# Editing an antibody Fv against an ANTAR domain-containing protein

The starting design is an antibody Fv that sits against the helices of an ANTAR domain-containing protein from Chloroflexota. All structures and binding outcomes here are computed predictions, and none comes from an experiment.

Target: MLGAHEQRSEVARLLSQISSEYEAAQRGLVGLSYGMSQHDFITARMENMGQLHTELQSIVGDVAIAMIADRLNTIHS

Starting design: VH: QVQLQESGAELVRPGASVKLSCKASGYTSTNDYINWVKQRPGQGLEWIGNINLNNGNTNYNQKFKDKATLTVDKSSNTAYIQLSSPTSEDSAVYYCTRLTSFAVYWGQGTTLTVSA VL: DIQLTQSPALMSASPGEKVTMTCSASSSRSIIYWYQQKPRSSPKPWIYLPKFLASGVPARFSGSGSGTSYSLTISSMEAEDAATYYCQQYYMSYQTFGGGTKLELK

Predicted structure:
């Protein structure tokens, strides 16, 4: 039973977590792995982002993919 | 770990009803969609539509709205596609897929042949 | 208007050549995927987001792009890279495919 204000806060939190996982995956591409194989590290980040997408979608529906795309486009620029 | 297991190859007469299945395993109970994709021999990939495994909500490519009916059995995590009045143009491989923004899974494909 | 345009439809390359193919999305608010498909096989995930290689993809492959314009590059063509490459757009409730780029070994 989240109000509109609490939903916005949760959406912002999920998008921030997605951004953090994406940036961690990018660091893994450039060889900043943490003991295990680079592939295993990047795969874990992708799976976490997939879970966060599912959580976001349960709140905002199909617009979740558009919100994620907007966030990732700002990271690239 | 998500896996998608599709039903076996089918050979049907024109007009005979056909129903293909896709069993999802390795996860439970979230807002997950199973997609269906068609590929005719030597041709490209066409998205047919998808269905939510939890609540049965569907989205269709308008091209396939009168051809395909998507259903789900929640108890077995199985999605189905039923093709009405199959013709030779429905002969194709049918894939089921699960996508999030960052995770992509494909079934092995089901070959459907419609012949007289 | 949910359209995804791939070009070229057909190309060939000799071993060692650099290969680049493109995918144009109808909206910048979509996620783009790349797949490799060989005859008699299902499509295989190849590139995500637009620069992350799927498991088992050789390092000679790279992806780039943002907004509506994306590319897949092979730095040095090998015989095993001959395949058809598809891009896919995930936008709202729709998941459309490009027409594919068939890459042949010259």
């Amino acid at each position: 039973m989240l109000g509109a204000h609490e939903q916005r806060s949760e959406v912002a939190r999920l998008l921030s977590q997605i951004s953090s996982e994406y940036e961690a995956a990018q660091r893994g591409l450039v060889g900043l792995s943490y003991g295990m194989s680079q592939h295993d590290f990047i795969t874990a980040r992708m799976e976490n982002m997939g879970q966060l997408h599912t959580e976001l979608q349960s709140i905002v529906g199909d617009v979740a993919i558009a919100m994620i795309a907007d966030r990732l486009n700002t990271i690239h620029s | 770990q998500v896996q998608l297991q599709e039903s076996g190859a089918e050979l049907v007469r024109p007009g005979a009803s056909v129903k293909l299945s896709c069993k999802a395993s390795g996860y439970t109970s979230t807002n997950d969609y199973i997609n269906w994709v068609k590929q005719r021999p030597g041709q490209g990939l066409e998205w047919i539509g998808n269905i939510n495994l939890n609540n049965g909500n569907t989205n269709y490519n308008q091209k396939f709205k009168d051809k395909a009916t998507l259903t789900v059995d929640k108890s077995s995590n199985t999605a189905y596609i039923q093709l009405s009045s199959p013709t030779s143009e429905d002969s194709a491989v049918y894939y089921c897929t699960r996508l999030t923004s960052f995770a992509v899974y494909w079934g092995q494909g089901t070959t459907l042949t419609v012949s007289a | 208007d949910i359209q995804l345009t791939q070009s070229p439809a057909l190309m060939s390359a000799s071993p060692g050549e650099k290969v680049t193919m493109t995918c144009s999305a109808s909206s910048s608010r979509s996620i783009i995927y790349w797949y490799q498909q060989k005859p008699r096989s299902s499509p295989k995930p190849w590139i995500y987001l637009p620069k992350f290689l799927a498991s088992g993809v050789p390092a000679r492959f790279s992806g780039s792009g943002s907004g509506t314009s994306y590319s897949l590059t092979i730095s040095s063509m090998e015989a095993e890279d001959a395949a058809t490459y598809y891009c896919q757009q995930y936008y709202m409730s729709y998941q459309t495919f490009g027409g594919g780029t068939k890459l042949e070994l010259k």

Numbering runs sequentially along each chain, not by an antibody scheme. Binder residues are labelled heavy or light, and all others belong to the target.

In CDR-H3, heavy F102 lies against a largely hydrophobic patch that includes M46, M49, G50 and I68, while heavy S101 hydrogen-bonds to H53. Light F52 in CDR-L2 covers Y22, A25, Q26, L29 and M46. Light R29 in CDR-L1 forms a salt bridge with D70, and CDR-L3 rests around D62, V63 and I65.

Each round edits the baseline, meaning the best design so far.

## 1. Heavy T100->L and heavy S101->G

With heavy T100->L and heavy S101->G, predicted binding is stronger. Both positions give up their contacts with H53: the leucine finds no steady partner, and the glycine only grazes G50. Heavy F102 now meets H53 while leaving I18, M46 and L72, and light S93 hydrogen-bonds to D62. The loop may settle more comfortably, though neither edit can be credited alone. Both enter the baseline.

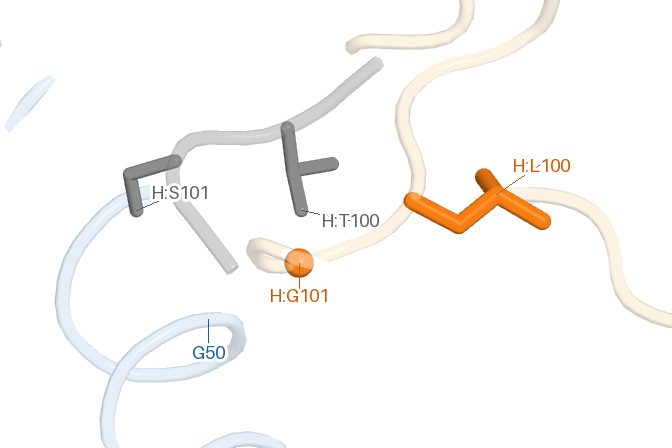
Heavy T100->L and heavy S101->G near target G50, with the old binder overlaid on the new pose, old side chains gray, new ones orange and target residues blue. The close-ups each come from a single predicted structure, whose polar contacts are dashed; some don't hold up in repeat predictions, and the text doesn't count them.

## 2. Heavy L100->T and light M92->A

Heavy L100->T with light M92->A is predicted to diminish binding. Neither residue at heavy 100 holds a steady contact. At light 92, alanine loses the methionine's contact with V63, a plausible but unisolated cause. The baseline stands.

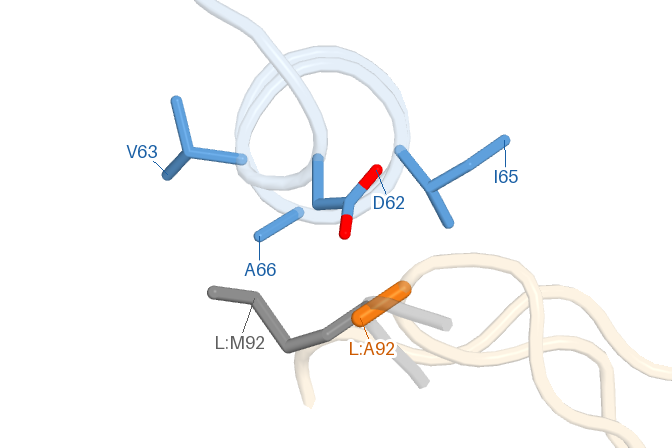
Light M92->A near target D62, V63, I65 and A66.

## 3. Light M92->S and light S93->Y

After light M92->S and light S93->Y, the modelled interaction gets weaker. The new serine hydrogen-bonds to the D62 backbone instead of touching V63, and the tyrosine bonds to Q57 where its predecessor held D62. These polar contacts apparently fail to repay the losses, and both edits are dropped.

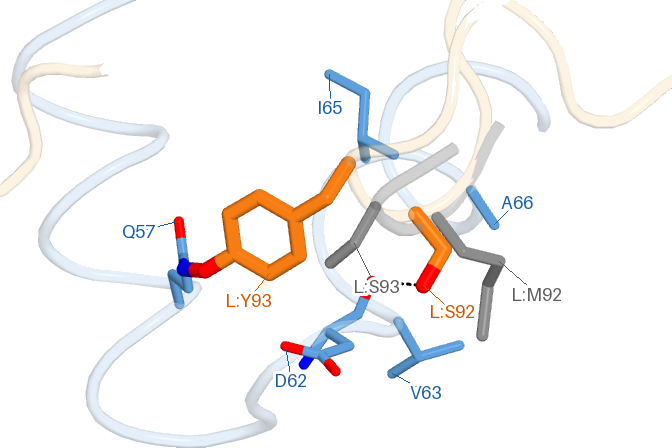
Light M92->S and light S93->Y near target Q57, D62 and V63.

## 4. Heavy F102->Y

The heavy F102->Y variant is predicted to bind far worse. Phenylalanine nestles against M49, G50, H53 and I68, whereas the variant cannot be placed reliably on the target. Burying a hydroxyl in this mostly nonpolar site may be costly. Phenylalanine stays.

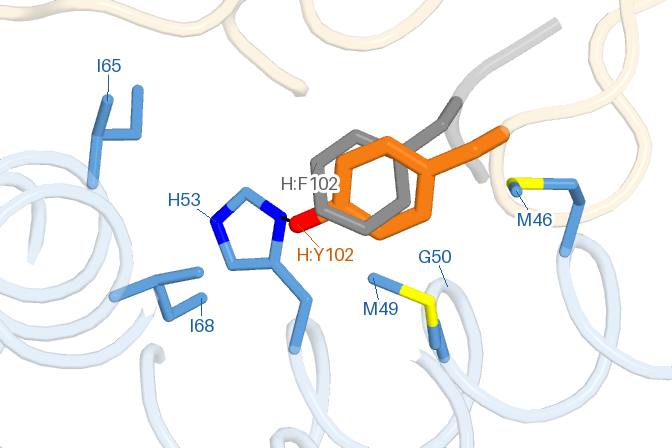
Heavy F102->Y with target M49, G50, H53 and I68.

## 5. Light Y48->D and light K51->R

Together, light Y48->D and light K51->R are predicted to boost binding. Light 48, a framework position, touches M46 before and after, while light 51 moves from Q26 to H76. Arginine's flat guanidinium group may suit the histidine ring, but this round does not separate the edits. Both are carried forward.

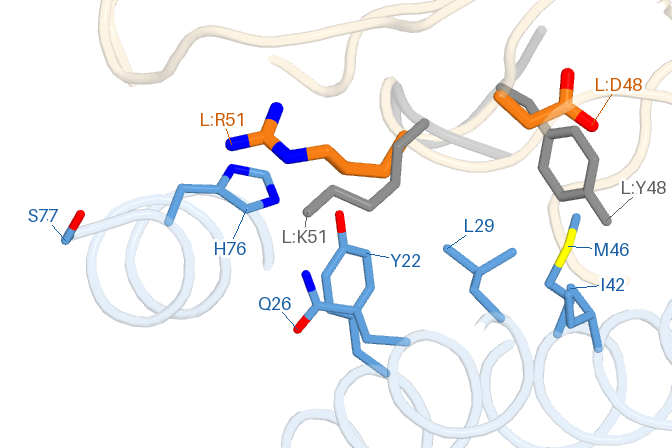
Light Y48->D and light K51->R with target Q26, M46 and H76.

## 6. Light R29->V and light Y90->A

Light R29->V plus light Y90->A makes predicted binding much weaker, and no dependable bound arrangement emerges. The edits remove the arginine that pairs with D70 and the ring that rests on I65, so either could be responsible. Neither is kept.

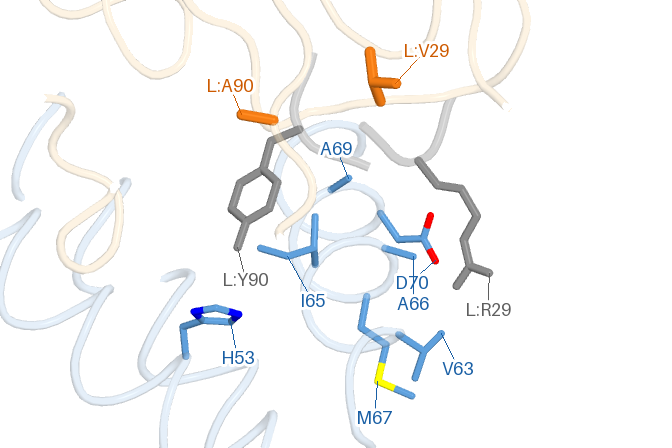
Light R29->V and light Y90->A overlaid on the earlier pose, near target I65, A66 and D70.

## 7. Heavy G101->K and light Y90->F

With heavy G101->K and light Y90->F, the modelled interaction weakens sharply. Lysine presses against G50, which glycine only brushed, and the light 90 ring nearly loses I65. Crowding or lost backbone freedom at heavy 101 could contribute. The baseline is unchanged.

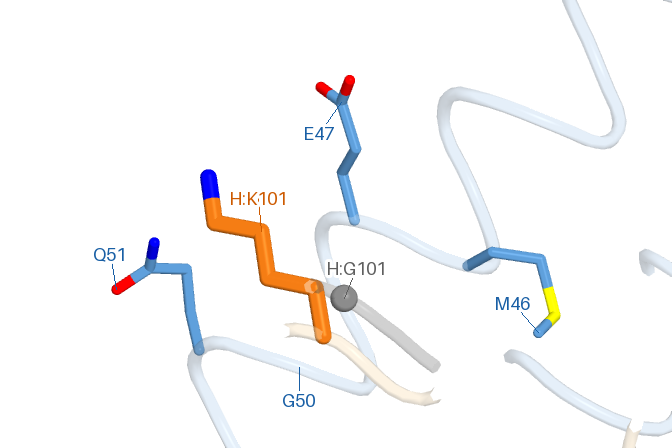
Heavy G101->K beside target M46, E47, G50 and Q51.

## 8. Heavy F102->L

Heavy F102->L leaves predicted binding about the same. Leucine lets go of I65 but retains M49, G50 and H53, suggesting that hydrophobic bulk matters more here than aromaticity. The baseline keeps phenylalanine.

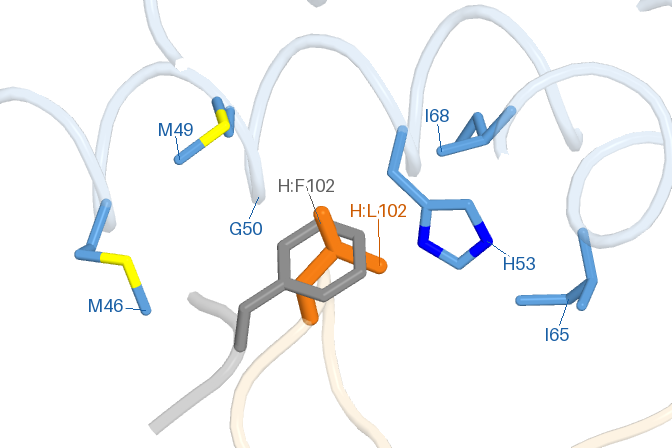
Heavy F102->L with target M49, G50, H53 and I65.

## 9. Heavy A103->R

With heavy A103->R, the design is predicted to bind better. Alanine scarcely reaches M46. Arginine lies along M46 and H39 and hydrogen-bonds to H39 and T43, probably benefiting from both its long nonpolar stem and its polar tip. The edit joins the baseline.

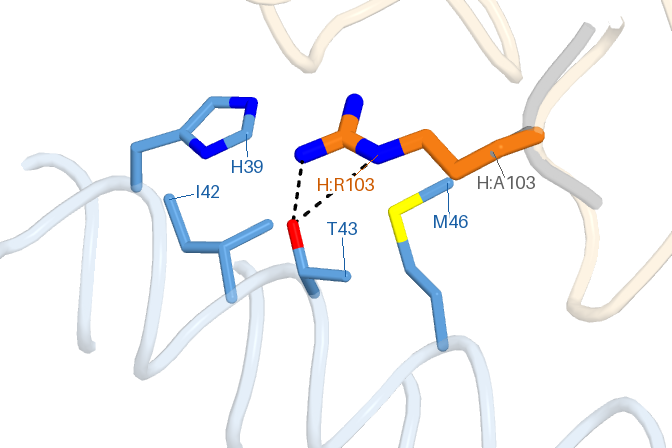
Heavy A103->R with target H39, I42, T43 and M46.

## 10. Heavy G101->S and light F52->W

Combining heavy G101->S and light F52->W weakens the modelled interaction. Serine leans on E47, while tryptophan, despite its size, loses phenylalanine's contacts with L29 and M46. The larger ring may fit this surface less well. Both edits are set aside.

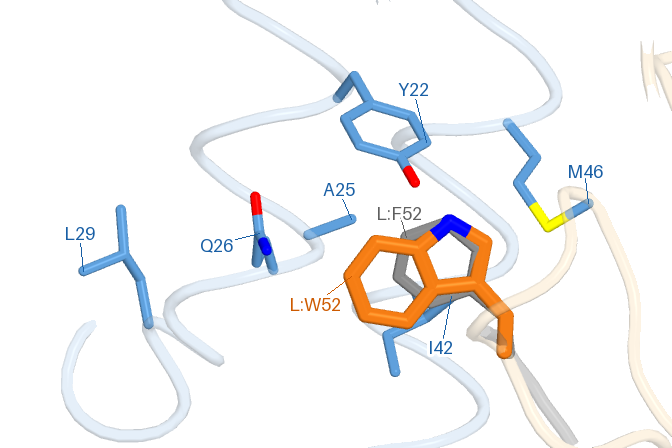
Light F52->W with target Y22, A25, Q26, L29, I42 and M46.

## 11. Heavy G101->I and light F52->M

Heavy G101->I and light F52->M are predicted to diminish binding greatly. Isoleucine meets E47 and G50, methionine misses I42, and heavy R103 loses its hold on H39. A branched side chain may disturb CDR-H3, although the missing ring could also matter. Neither edit is adopted.

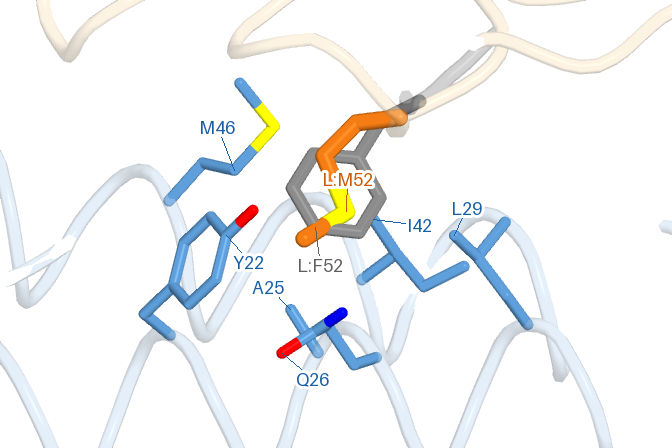
Light F52->M with target Y22, L29, I42 and M46.

## 12. Heavy R103->Y and light M92->S

For heavy R103->Y with light M92->S, predicted binding is far weaker. Tyrosine keeps M46 but lacks the hydrogen bonds to H39 and T43, and serine gives up V63. Losses at these separate sites probably add up. The baseline holds.

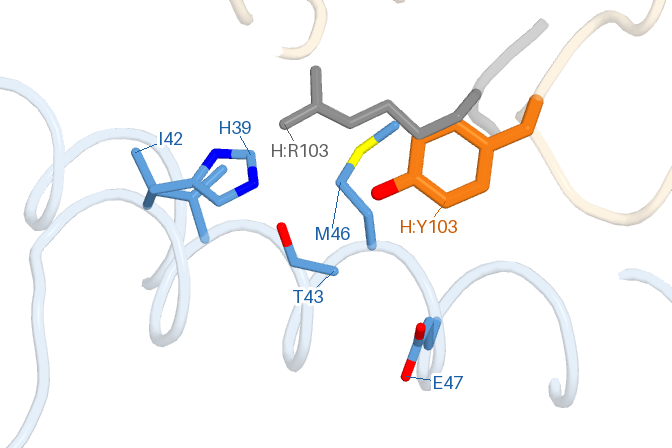
Heavy R103->Y near target H39, T43 and M46.

## 13. Light R29->K and light R51->K

The variant with light R29->K and light R51->K is predicted to bind worse. Light K29 preserves the D70 salt bridge, but light K51 neither touches nor hydrogen-bonds to H76, making it the likelier cause. Charge alone seems insufficient, and both arginines remain.

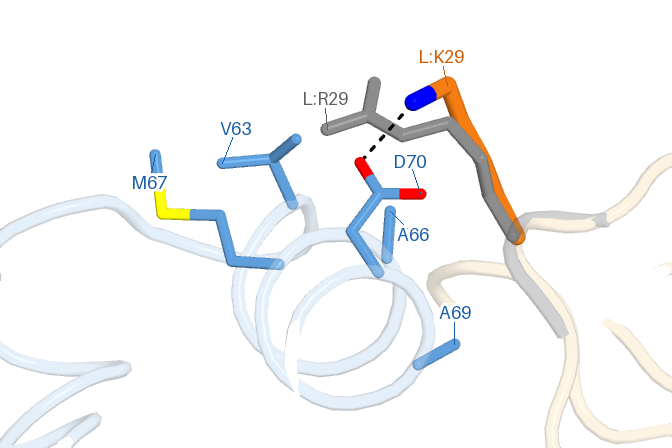
Light R29->K near target A66 and D70.

## 14. Heavy F102->V and light F52->Y

Under heavy F102->V and light F52->Y, the modelled interaction gets much weaker. Without a trustworthy placement, contacts cannot explain the result. Valine may be too short for the M49 patch, or the added hydroxyl may sit poorly near L29. Both edits are discarded.

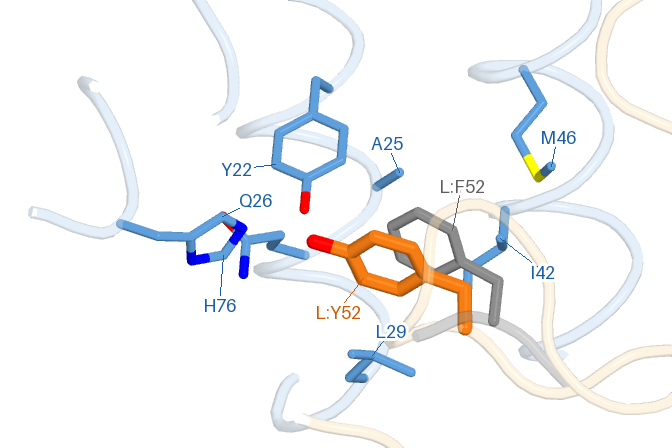
Light F52->Y overlaid on the earlier pose, near target Y22, L29, I42 and M46.

## 15. Light F52->I

Light F52->I alone weakens predicted binding. Isoleucine retains Y22, A25, Q26 and M46 but loses L29 and I42, suggesting that a flat ring spans this patch better than a branched chain. Phenylalanine is retained.

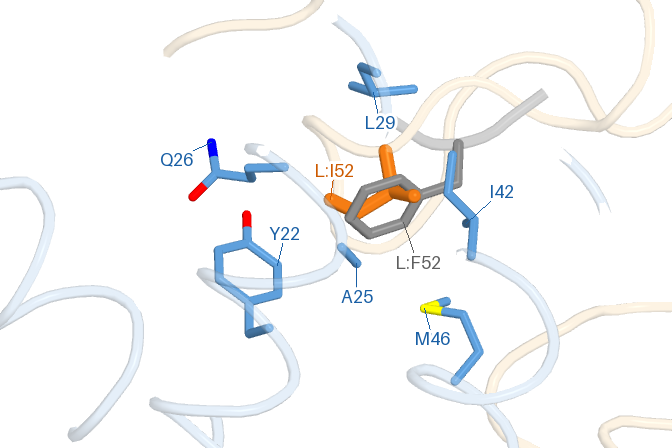
Light F52->I with target Y22, A25, Q26, L29, I42 and M46.

## 16. Light R29->V

On its own, light R29->V is predicted to diminish binding severely. The D70 salt bridge and A66 contact vanish, and valine merely skims N73. Light S28 also releases N73, and light R51 leaves H76, so the arginine may steady this whole edge. This edit could by itself account for round 6, and it is rejected.

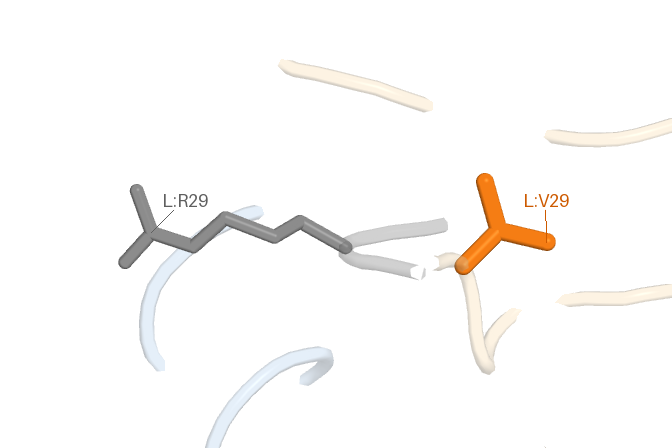
Light R29->V, with the old binder overlaid on the new pose and no target residue close enough to draw.

## 17. Light Y90->W

After light Y90->W, the modelled interaction is essentially unchanged. Tryptophan rests on H53 and I65, where tyrosine hardly reached I65, so added contact need not bring a predicted gain. Tyrosine stays.

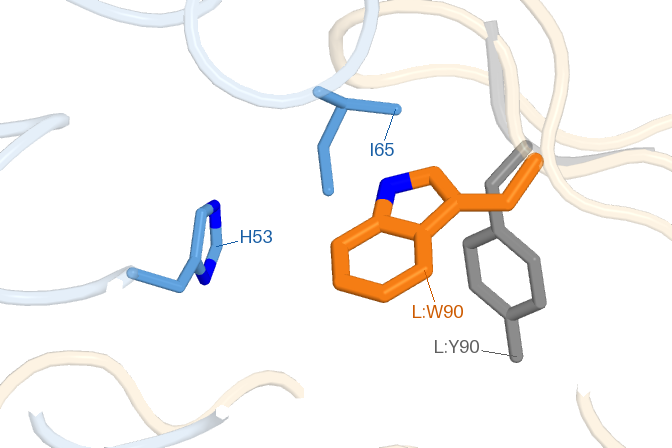
Light Y90->W beside target H53 and I65.

## 18. Heavy R103->K

The heavy R103->K variant is predicted to bind worse. Lysine keeps the T43 hydrogen bond and M46 contact but loses H39. Arginine's broader tip seems better able to bridge H39 and T43, and it remains in the baseline.

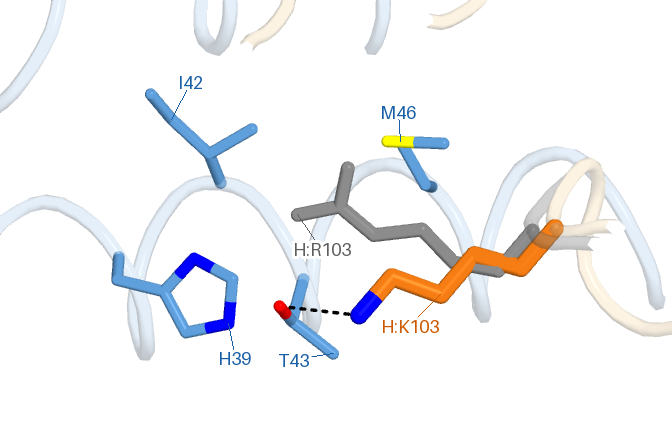
Heavy R103->K with target H39, I42, T43 and M46.

## The resulting design

The best design is the one from round 9. It carries heavy T100->L, heavy S101->G, heavy A103->R, light Y48->D and light K51->R. It is predicted to bind far better than the start, with a confidently modelled interface.

Final design: VH: QVQLQESGAELVRPGASVKLSCKASGYTSTNDYINWVKQRPGQGLEWIGNINLNNGNTNYNQKFKDKATLTVDKSSNTAYIQLSSPTSEDSAVYYCTRLLGFRVYWGQGTTLTVSA VL: DIQLTQSPALMSASPGEKVTMTCSASSSRSIIYWYQQKPRSSPKPWIDLPRFLASGVPARFSGSGSGTSYSLTISSMEAEDAATYYCQQYYMSYQTFGGGTKLELK

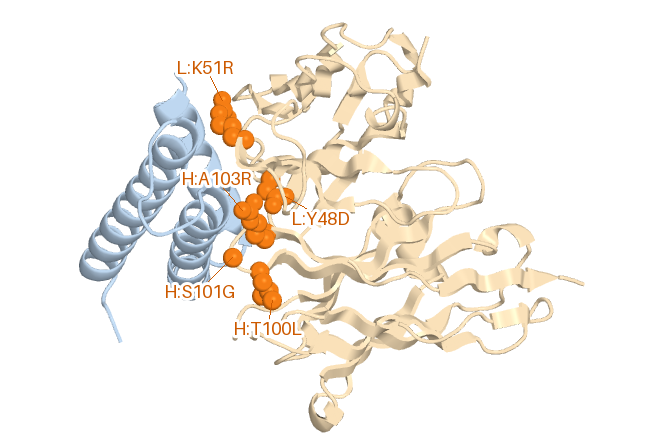
The whole final complex, with the target pale blue, the binder pale orange and side chains that differ from the start as orange spheres.

## What this target wants from a binder

The predictions favor hydrophobic anchors flanked by arginines. At light 52, phenylalanine fares best on the surface spanning Y22, L29, I42 and M46. At heavy 102, either phenylalanine or leucine suits M49, G50 and H53.

Around these anchors, heavy R103 bridges H39 and T43, and light 29 needs a long, positive side chain facing D70. Paired edits give less certain support to light R51 against H76, light M92 against V63, and glycine at heavy 101.

The predictions argue against tyrosine at heavy 102, valine at light 29, isoleucine at light 52 and lysine at heavy 103. Bulk at heavy 101 and small residues at light 92 also look unfavorable, though both appear only alongside other edits.